# Fitting a nanobody to a ribosomal subunit interface protein

How do you cover a greasy patch when it lies among charges? This site on a ribosomal subunit interface protein mixes tryptophan and leucine with acidic and basic side chains, spread over helices, strands and loops. A binder has to bury the nonpolar surface without leaving polar groups stranded.

The target sequence: MQIQVNSSNHIEGNIRLDEWVRSTLHASLERFEDDLTRIEVHLRDENGAKPGPHDKRCQMEARPKGHQPISVTHTATSLDQAVDGAAGKLNNALEHFYGKLRSKRGALELSDPDA

The starting nanobody: EVQLVESGGGVVQPGGSLRLSCAASGFTLGSYSMYWYRQAAGIERELIASIHLNGYTYYVDSVKGRFTISRDNSENTMYLQMNSLRAEDTGLYYCAKIVFDWDPSSGIPVEIEVVWGQGTLVTVSS

Predicted complex (target, then binder):
Amino acid sequence: MQIQVNSSNHIEGNIRLDEWVRSTLHASLERFEDDLTRIEVHLRDENGAKPGPHDKRCQMEARPKGHQPISVTHTATSLDQAVDGAAGKLNNALEHFYGKLRSKRGALELSDPDA
Amino acid sequence: EVQLVESGGGVVQPGGSLRLSCAASGFTLGSYSMYWYRQAAGIERELIASIHLNGYTYYVDSVKGRFTISRDNSENTMYLQMNSLRAEDTGLYYCAKIVFDWDPSSGIPVEIEVVWGQGTLVTVSS
């Protein structure tokens, strides 16, 4: 599973930021690591220099093997909360997606004896 | 003042166990993602485990299944339970608070706060 981090006013090669985001995603998405090819993370500071409620935005796009991308967004008052919130939403979305996929495959197997 | 104090290091035989503690003061530990790093001689500090706001935990492959990170919010303390210790686990262990945000003056996303403890030494030898 490859992880790409993009931010507003991005500086490529910020190893600490990338390491931090990577550890968060590995922590939240461990059970899906073999199912995904790539996760794109987009970080944005909506209000610039001054903090405010829900002024940090994290969008995550996961790419399941052989399927269309799944995208989630979370906003919070801190970047840490925005990233952790988005990772939790992505975990839930992937759980729901693969749960539906498993149920659909199960129905096809029951109705097709040549499986 | 924000501080982290590690304790629980010592000398153990291979196969032994240790429990490290990271006591936090000046902030609520449970409101942040927290990290354990390890530094062996001649090597830069490496992340080995983390515990996140959403409750998920991360471990590098070399410690997965042997180490367990946890926290006790009533004691404002994070723990690292280390089992089945090996000689390559020898090193200085640090807990860390690392917070990322946009720097108000530059507008660039950086580490806006980094707090390290002084470290606790773990030596695994027969």
């Amino acid at each position: 599973m490859q992880i790409q981090v993009n931010s507003s006013n991005h500086i490529e090669g910020n190893i600490r930021l990338d390491e931090w985001v990577r550890s968060t995603l590995h922590a939240s998405l461990e059970r899906f690591e073999d199912d995904l090819t790539r996760i794109e993370v987009h970080l944005r500071d909506e209000n610039g220099a001054k903090p405010g409620p829900h002024d940090k935005r994290c969008q995550m796009e996961a790419r399941p093997k052989g399927h269309q991308p799944i995208s989630v967004t979370h906003t919070a008052t801190s970047l840490d909360q925005a990233v952790d919130g988005a990772a939790g939403k992505l975990n839930n979305a992937l759980e729901h997606f693969y749960g539906k996929l498993r149920s659909k495959r199960g129905a096809l197997e029951l109705s097709d004896p040549d499986a | 003042e924000v501080q982290l104090v590690e304790s629980g290091g010592g000398v153990v035989q291979p196969g032994g166990s240790l429990r490290l503690s990271c006591a936090a003061s000046g902030f609520t530990l449970g409101s942040y993602s927290m990290y354990w790093y390890r530094q062996a001689a001649g090597i830069e500090r490496e992340l080995i485990a983390s515990i996140h706001l959403n409750g998920y935990t991360y471990y590098v492959d070399s410690v997965k299944g042997r180490f367990t990170i946890s926290r006790d919010n009533s004691e404002n303390t994070m723990y690292l339970q280390m089992n089945s210790l090996r000689a390559e686990d020898t090193g200085l262990y640090y807990c860390a608070k690392i917070v990322f945000d946009w720097d108000p003056s530059s507008g660039i996303p950086v580490e806006i706060e980094v707090v390290w403890g002084q470290g606790t030494l773990v030596t695994v030898s027969s």

Every structure and binding verdict here comes from computation, not experiment. Each candidate mutates the template, meaning the best design so far. Numbering runs sequentially along each chain, not by an antibody scheme.

## 1. Ser50His and Asn54Glu

We begin in the binder's CDR2 loop, where Ser50 grazes target Ser23 and Asn54 hydrogen-bonds to target Ser28. The candidate is expected to be a weaker binder, so the template stays. No reliable pose emerges. Histidine may crowd the helix, or glutamate may be repelled by nearby target Asp84.

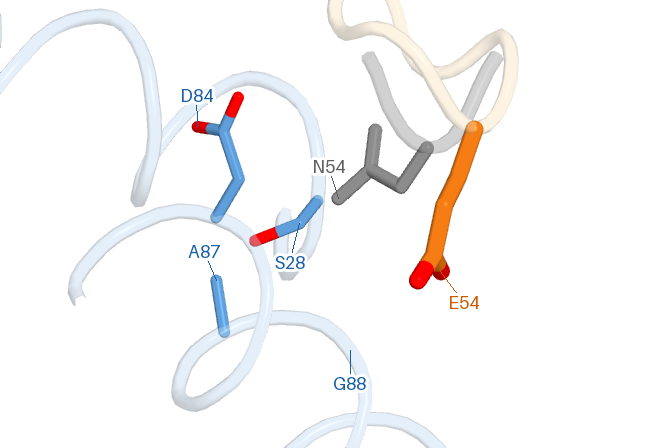
Asn54Glu near target Ser28 and Asp84, with the old side chain gray, the new one orange and target residues blue. Only one of the repeated predictions is pictured each time, with dashes for its possible hydrogen bonds; the text counts only contacts that most of the models share.

## 2. Asn54Gly and Pro109Ser

These mutations replace Asn54, the partner of target Ser28, and CDR3's Pro109, which rests on target Leu17 and hydrogen-bonds through its backbone to target Asn14. Computed binding goes down, and neither is kept. Without a trustworthy structure, we can only suspect looser loops and lost side-chain contacts.

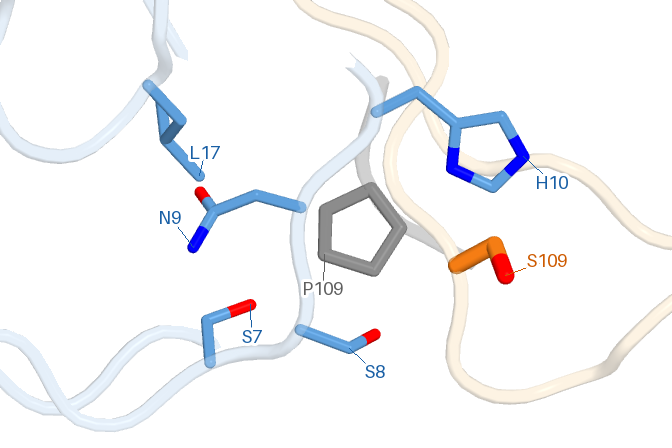
Pro109Ser beside target Asn9, His10 and Leu17.

## 3. Phe100Met and Pro109Leu

Both positions lie in CDR3. Phe100 covers target Arg16, Leu17 and Trp20, while Pro109 meets target Asn14 and Leu17. The result is a large predicted gain, and this becomes the template.

Met100 retains Leu17 and Trp20. Leu109 lies against target His10 and Leu17 and makes a backbone-to-backbone hydrogen bond with target Asn9. Elsewhere, binder framework residues Tyr37 and Leu47 engage target Glu19, and binder His52 bonds to the backbone of target Ser23. Flexible nonpolar side chains may let the whole nanobody settle better, though neither mutation can claim the credit alone.

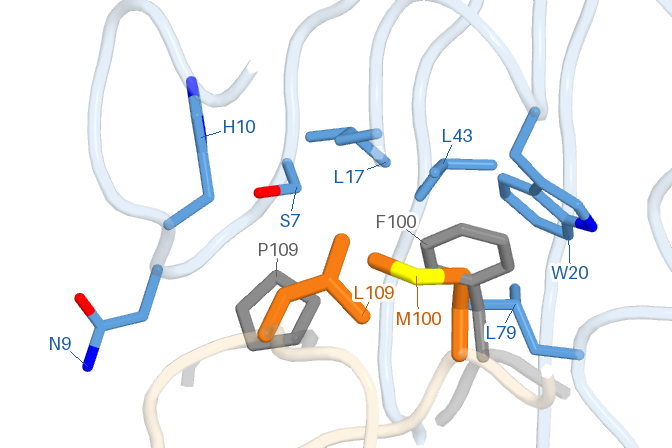
Pro109Leu and Phe100Met among target Asn9, His10, Leu17 and Trp20.

## 4. Tyr58Asn and Leu109Asp

In CDR2, Tyr58 lies along target Ser23, His26 and Ala27, while the new Leu109 covers target His10 and Leu17. This candidate is far inferior by the score and is dropped. Its placement is uncertain, but removing an aromatic face and putting a charge beside a leucine could both be costly.

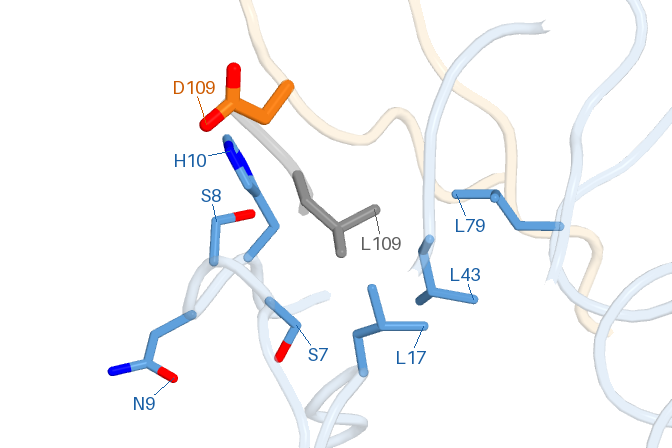
Leu109Asp near target His10, Leu17, Leu43 and Leu79.

## 5. Tyr35His and Asp101Glu

Tyr35 in CDR1 hydrogen-bonds to target Trp20. Asp101 in CDR3 forms a salt bridge with target Lys56, close to the like charge of target Asp45. Computed binding falls sharply, leaving the template in place. With no dependable pose, one guess is that reach matters: histidine is shorter than tyrosine, and glutamate carries the same charge farther out.

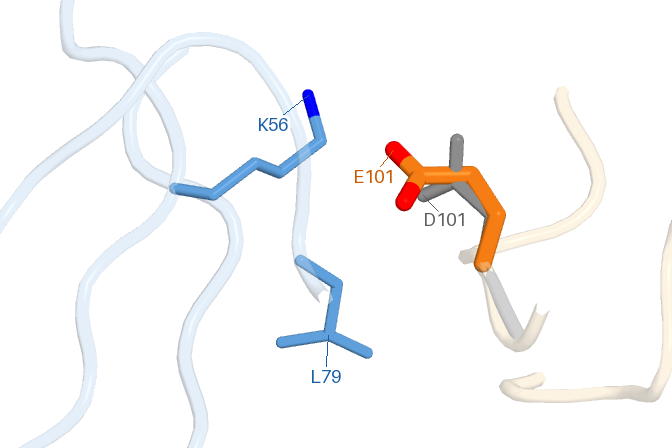
Asp101Glu with target Lys56 and Leu79.

## 6. Ser50Val and Asn54Val

Back in CDR2, Ser50 brushes target Ser23, and Asn54 now leans on target Asp84. The valines bring a predicted loss and are not retained. Each keeps its predecessor's contact, and binder His52 even gains a hydrogen bond to the backbone of target Thr24. The contacts do not explain this result.

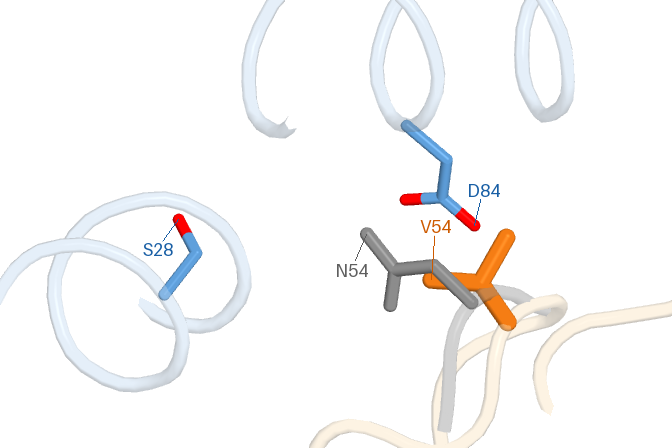
Asn54Val beside target Ser28 and Asp84.

## 7. Tyr56Ser and Ile98Leu

Tyr56 in CDR2 rests against target Ala27 and Ser28 and hydrogen-bonds to target Asn91. Ile98 in CDR3 only just reaches target Arg16. The candidate is expected to be a stronger binder, and both mutations join the template.

Ser56 keeps only Ala27, but Leu98 now sits against Arg16, as does binder Met100, and binder Glu111 gains a hydrogen bond to target Asn14. Better packing around the arginine plausibly outweighs the lost tyrosine contacts, although the two contributions cannot be separated.

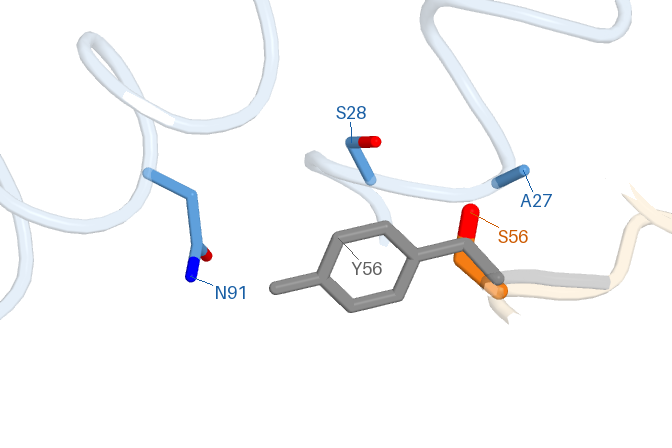
Tyr56Ser with target Ala27, Ser28 and Asn91.

## 8. Ser33Thr and His52Leu

Ser33 in CDR1 hydrogen-bonds to target Asp80. His52 in CDR2 nestles against target Ser23, Thr24 and Ala27, bonding to the Ser23 backbone. By the score this pair is inferior, so we leave it behind. Thr33 scarcely meets Asp80, binder Leu53 loses that residue, and Leu52 holds only Thr24 and Ala27. The missing hydrogen bonds are a likely cause.

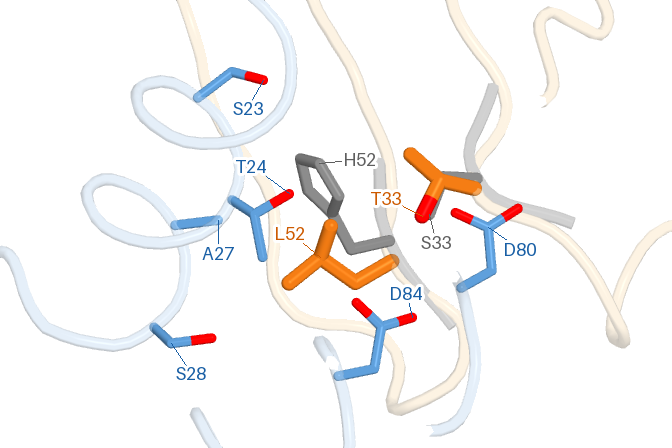
His52Leu and Ser33Thr near target Ser23, Thr24, Ala27 and Asp80.

## 9. His52Asn and Tyr58Gln

Here amides replace two CDR2 rings that share the target helix around Ser23 and Ala27. A large predicted loss follows, and the template holds. No convincing complex is modelled. Amides can still hydrogen-bond, but probably cannot match the broad surfaces the rings lay against the helix.

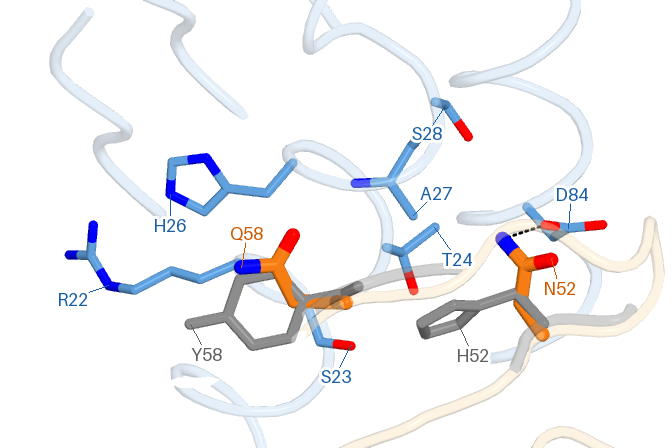
His52Asn and Tyr58Gln along target Ser23, Thr24, His26 and Ala27.

## 10. Asn54Arg and Leu109Phe

Binder Asn54 now only skims target Ser28 and Asp84, while Leu109 holds target Asn9, His10 and Leu17. Computed binding goes down, and the pair is set aside.

Arg54 does form a salt bridge with Asp84. Phe109 keeps Leu17 but trades Asn9 and His10 for other target residues, including Leu43, Lys56 and Leu79. The binder's framework also releases target Glu19. The bulkier ring may shift the nanobody, so that the new contacts come at the expense of more useful ones.

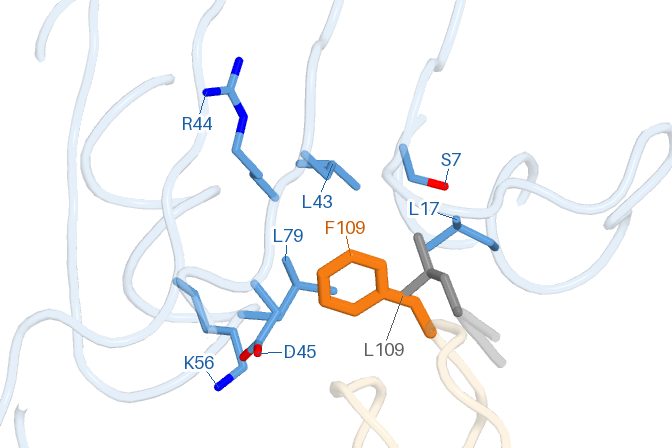
Leu109Phe among target Leu17, Leu43, Lys56 and Leu79.

## 11. His52Gln and Leu109Asn

Both original binder residues combine packing with a bond to the target's backbone, His52 at Ser23 and Leu109 at Asn9. We get what is expected to be a much weaker binder, and it goes no further. The geometry is unresolved. Glutamine may not reproduce histidine's fit, and asparagine is probably too polar for target Leu17.

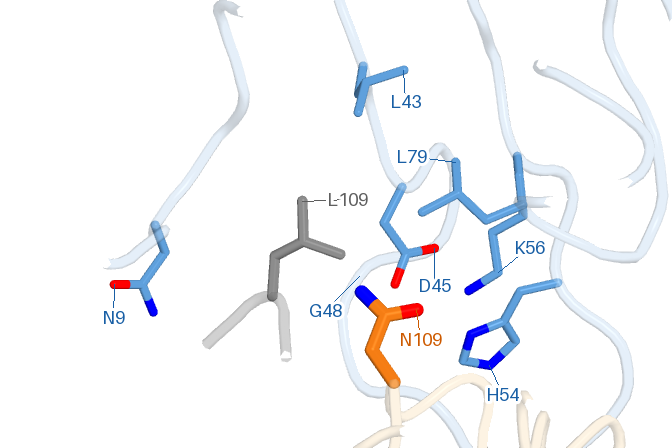
Leu109Asn, overlaid on the template's pose, near target Asn9, Leu43, Lys56 and Leu79.

## 12. Leu98Glu and Asp101Val

Within CDR3, Leu98 presses against target Arg16, and Asp101 pairs with target Lys56. The predicted loss is large, and the template is unchanged. Glutamate might in principle pair with the arginine, but no credible pose supports that. Giving up both nonpolar packing and an existing salt bridge probably costs too much.

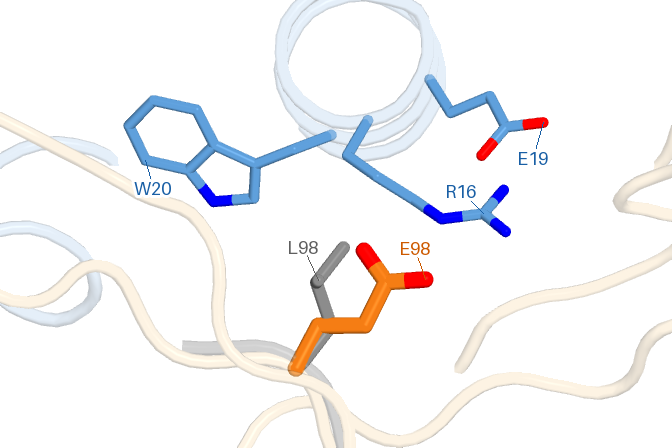
Leu98Glu, overlaid on the template's pose, with target Arg16, Glu19 and Trp20.

## 13. Leu53Ile and Leu109Val

Leu53 in CDR2 contacts target Asp80, Gln81 and Asp84, and binder Leu109 engages target Asn9, His10 and Leu17. Computed binding drops steeply, so both leucines stay.

Ile53 remains beside the same residues. Val109 keeps Leu17 and reaches target Asn14 and Leu79, but loses Asn9 and His10, and the framework again lets go of target Glu19. Both replacements branch next to the backbone, suggesting that shape matters even when hydrophobic character is preserved.

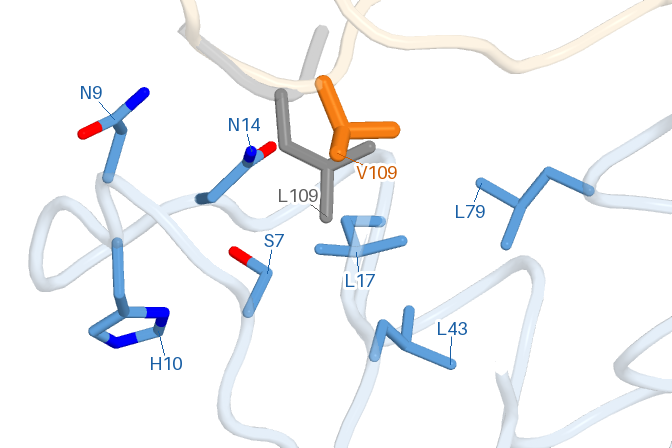
Leu109Val with target Asn9, His10, Asn14, Leu17 and Leu79.

## 14. Tyr35Glu and Asp101Tyr

In this template, binder Tyr35 makes only glancing contact with target Trp20 and Ser23, while Asp101 still pairs with target Lys56. The candidate proves far inferior by the score and is discarded. Its binding mode is unclear, but tyrosine cannot keep the salt bridge, and glutamate may be poorly solvated beside the tryptophan.

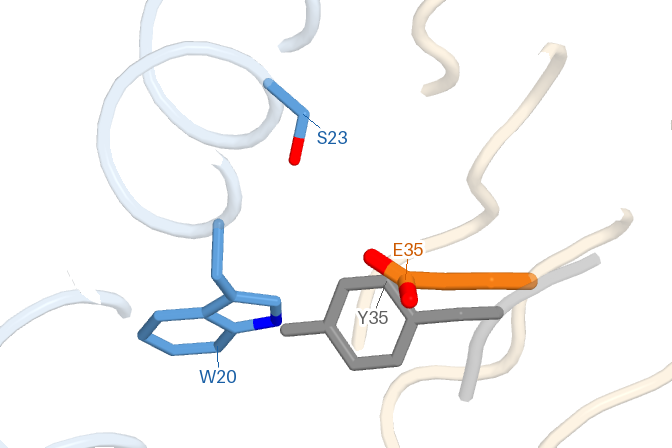
Tyr35Glu beside target Trp20 and Ser23.

## 15. Asn54Asp and Gly107Arg

Binder Asn54 lightly touches target Ser28 and Asp84, and Gly107 in CDR3 bonds through its backbone to target Asn9. This is a large predicted loss, and neither mutation is adopted.

Those local contacts survive. However, binder Met100 leaves target Arg16, and binder Glu111 swaps its bond to target Asn14 for a salt bridge with Arg16. Repulsion from Asp84, or the loss of glycine's backbone freedom, may be responsible.

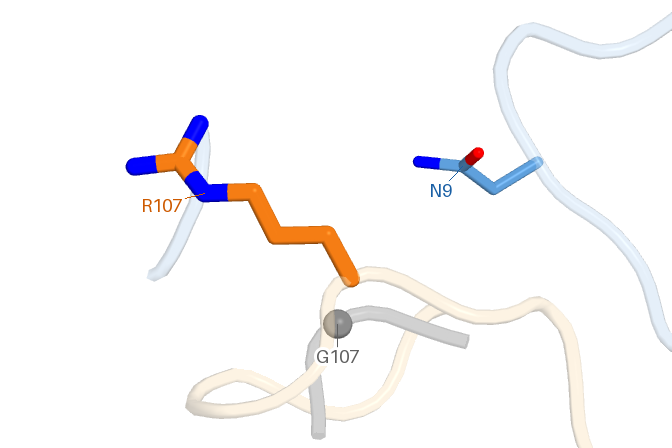
Gly107Arg next to target Asn9.

## What this target asks of a binder

The best design overall is candidate 7, carrying Tyr56Ser, Ile98Leu, Phe100Met and Pro109Leu. It is predicted to bind far better than the starting nanobody, with moderate confidence in the modelled interface.

Its sequence: EVQLVESGGGVVQPGGSLRLSCAASGFTLGSYSMYWYRQAAGIERELIASIHLNGSTYYVDSVKGRFTISRDNSENTMYLQMNSLRAEDTGLYYCAKLVMDWDPSSGILVEIEVVWGQGTLVTVSS

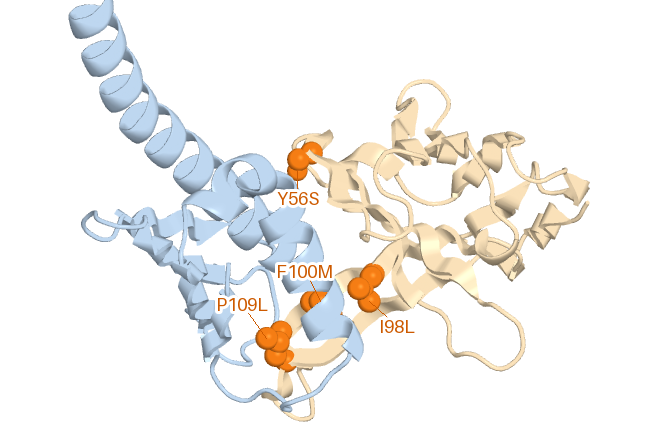
The whole final complex, with the target pale blue, the binder pale orange and side chains that differ from the start as orange spheres.

In CDR3, the predictions favor flexible nonpolar side chains: Leu98 and Met100 over the target helix bearing Arg16, Leu17 and Trp20, and leucine at 109 against target His10 and Leu17. They also favor keeping Asp101 opposite target Lys56. Binder Trp102 bonds to target Ser8 and spreads across target Leu43, Lys56 and Leu79, though no mutation tests it.

In CDR2, they favor the rings of His52 and Tyr58 along the target helix and Leu53 near target Gln81, while a small serine is accommodated at 56. Polar links complete the interface, from binder Ser33, Tyr37 and Lys64 to target Asp80, Glu19 and Glu30, respectively.

The predictions discourage polar, aromatic or beta-branched residues at binder position 109, replacing the rings at 35, 52 or 58, and adding acids near target Asp84. No candidate that replaces Asn54 improves on its template. Because every mutation arrives with a partner, these preferences remain inferences from pairs.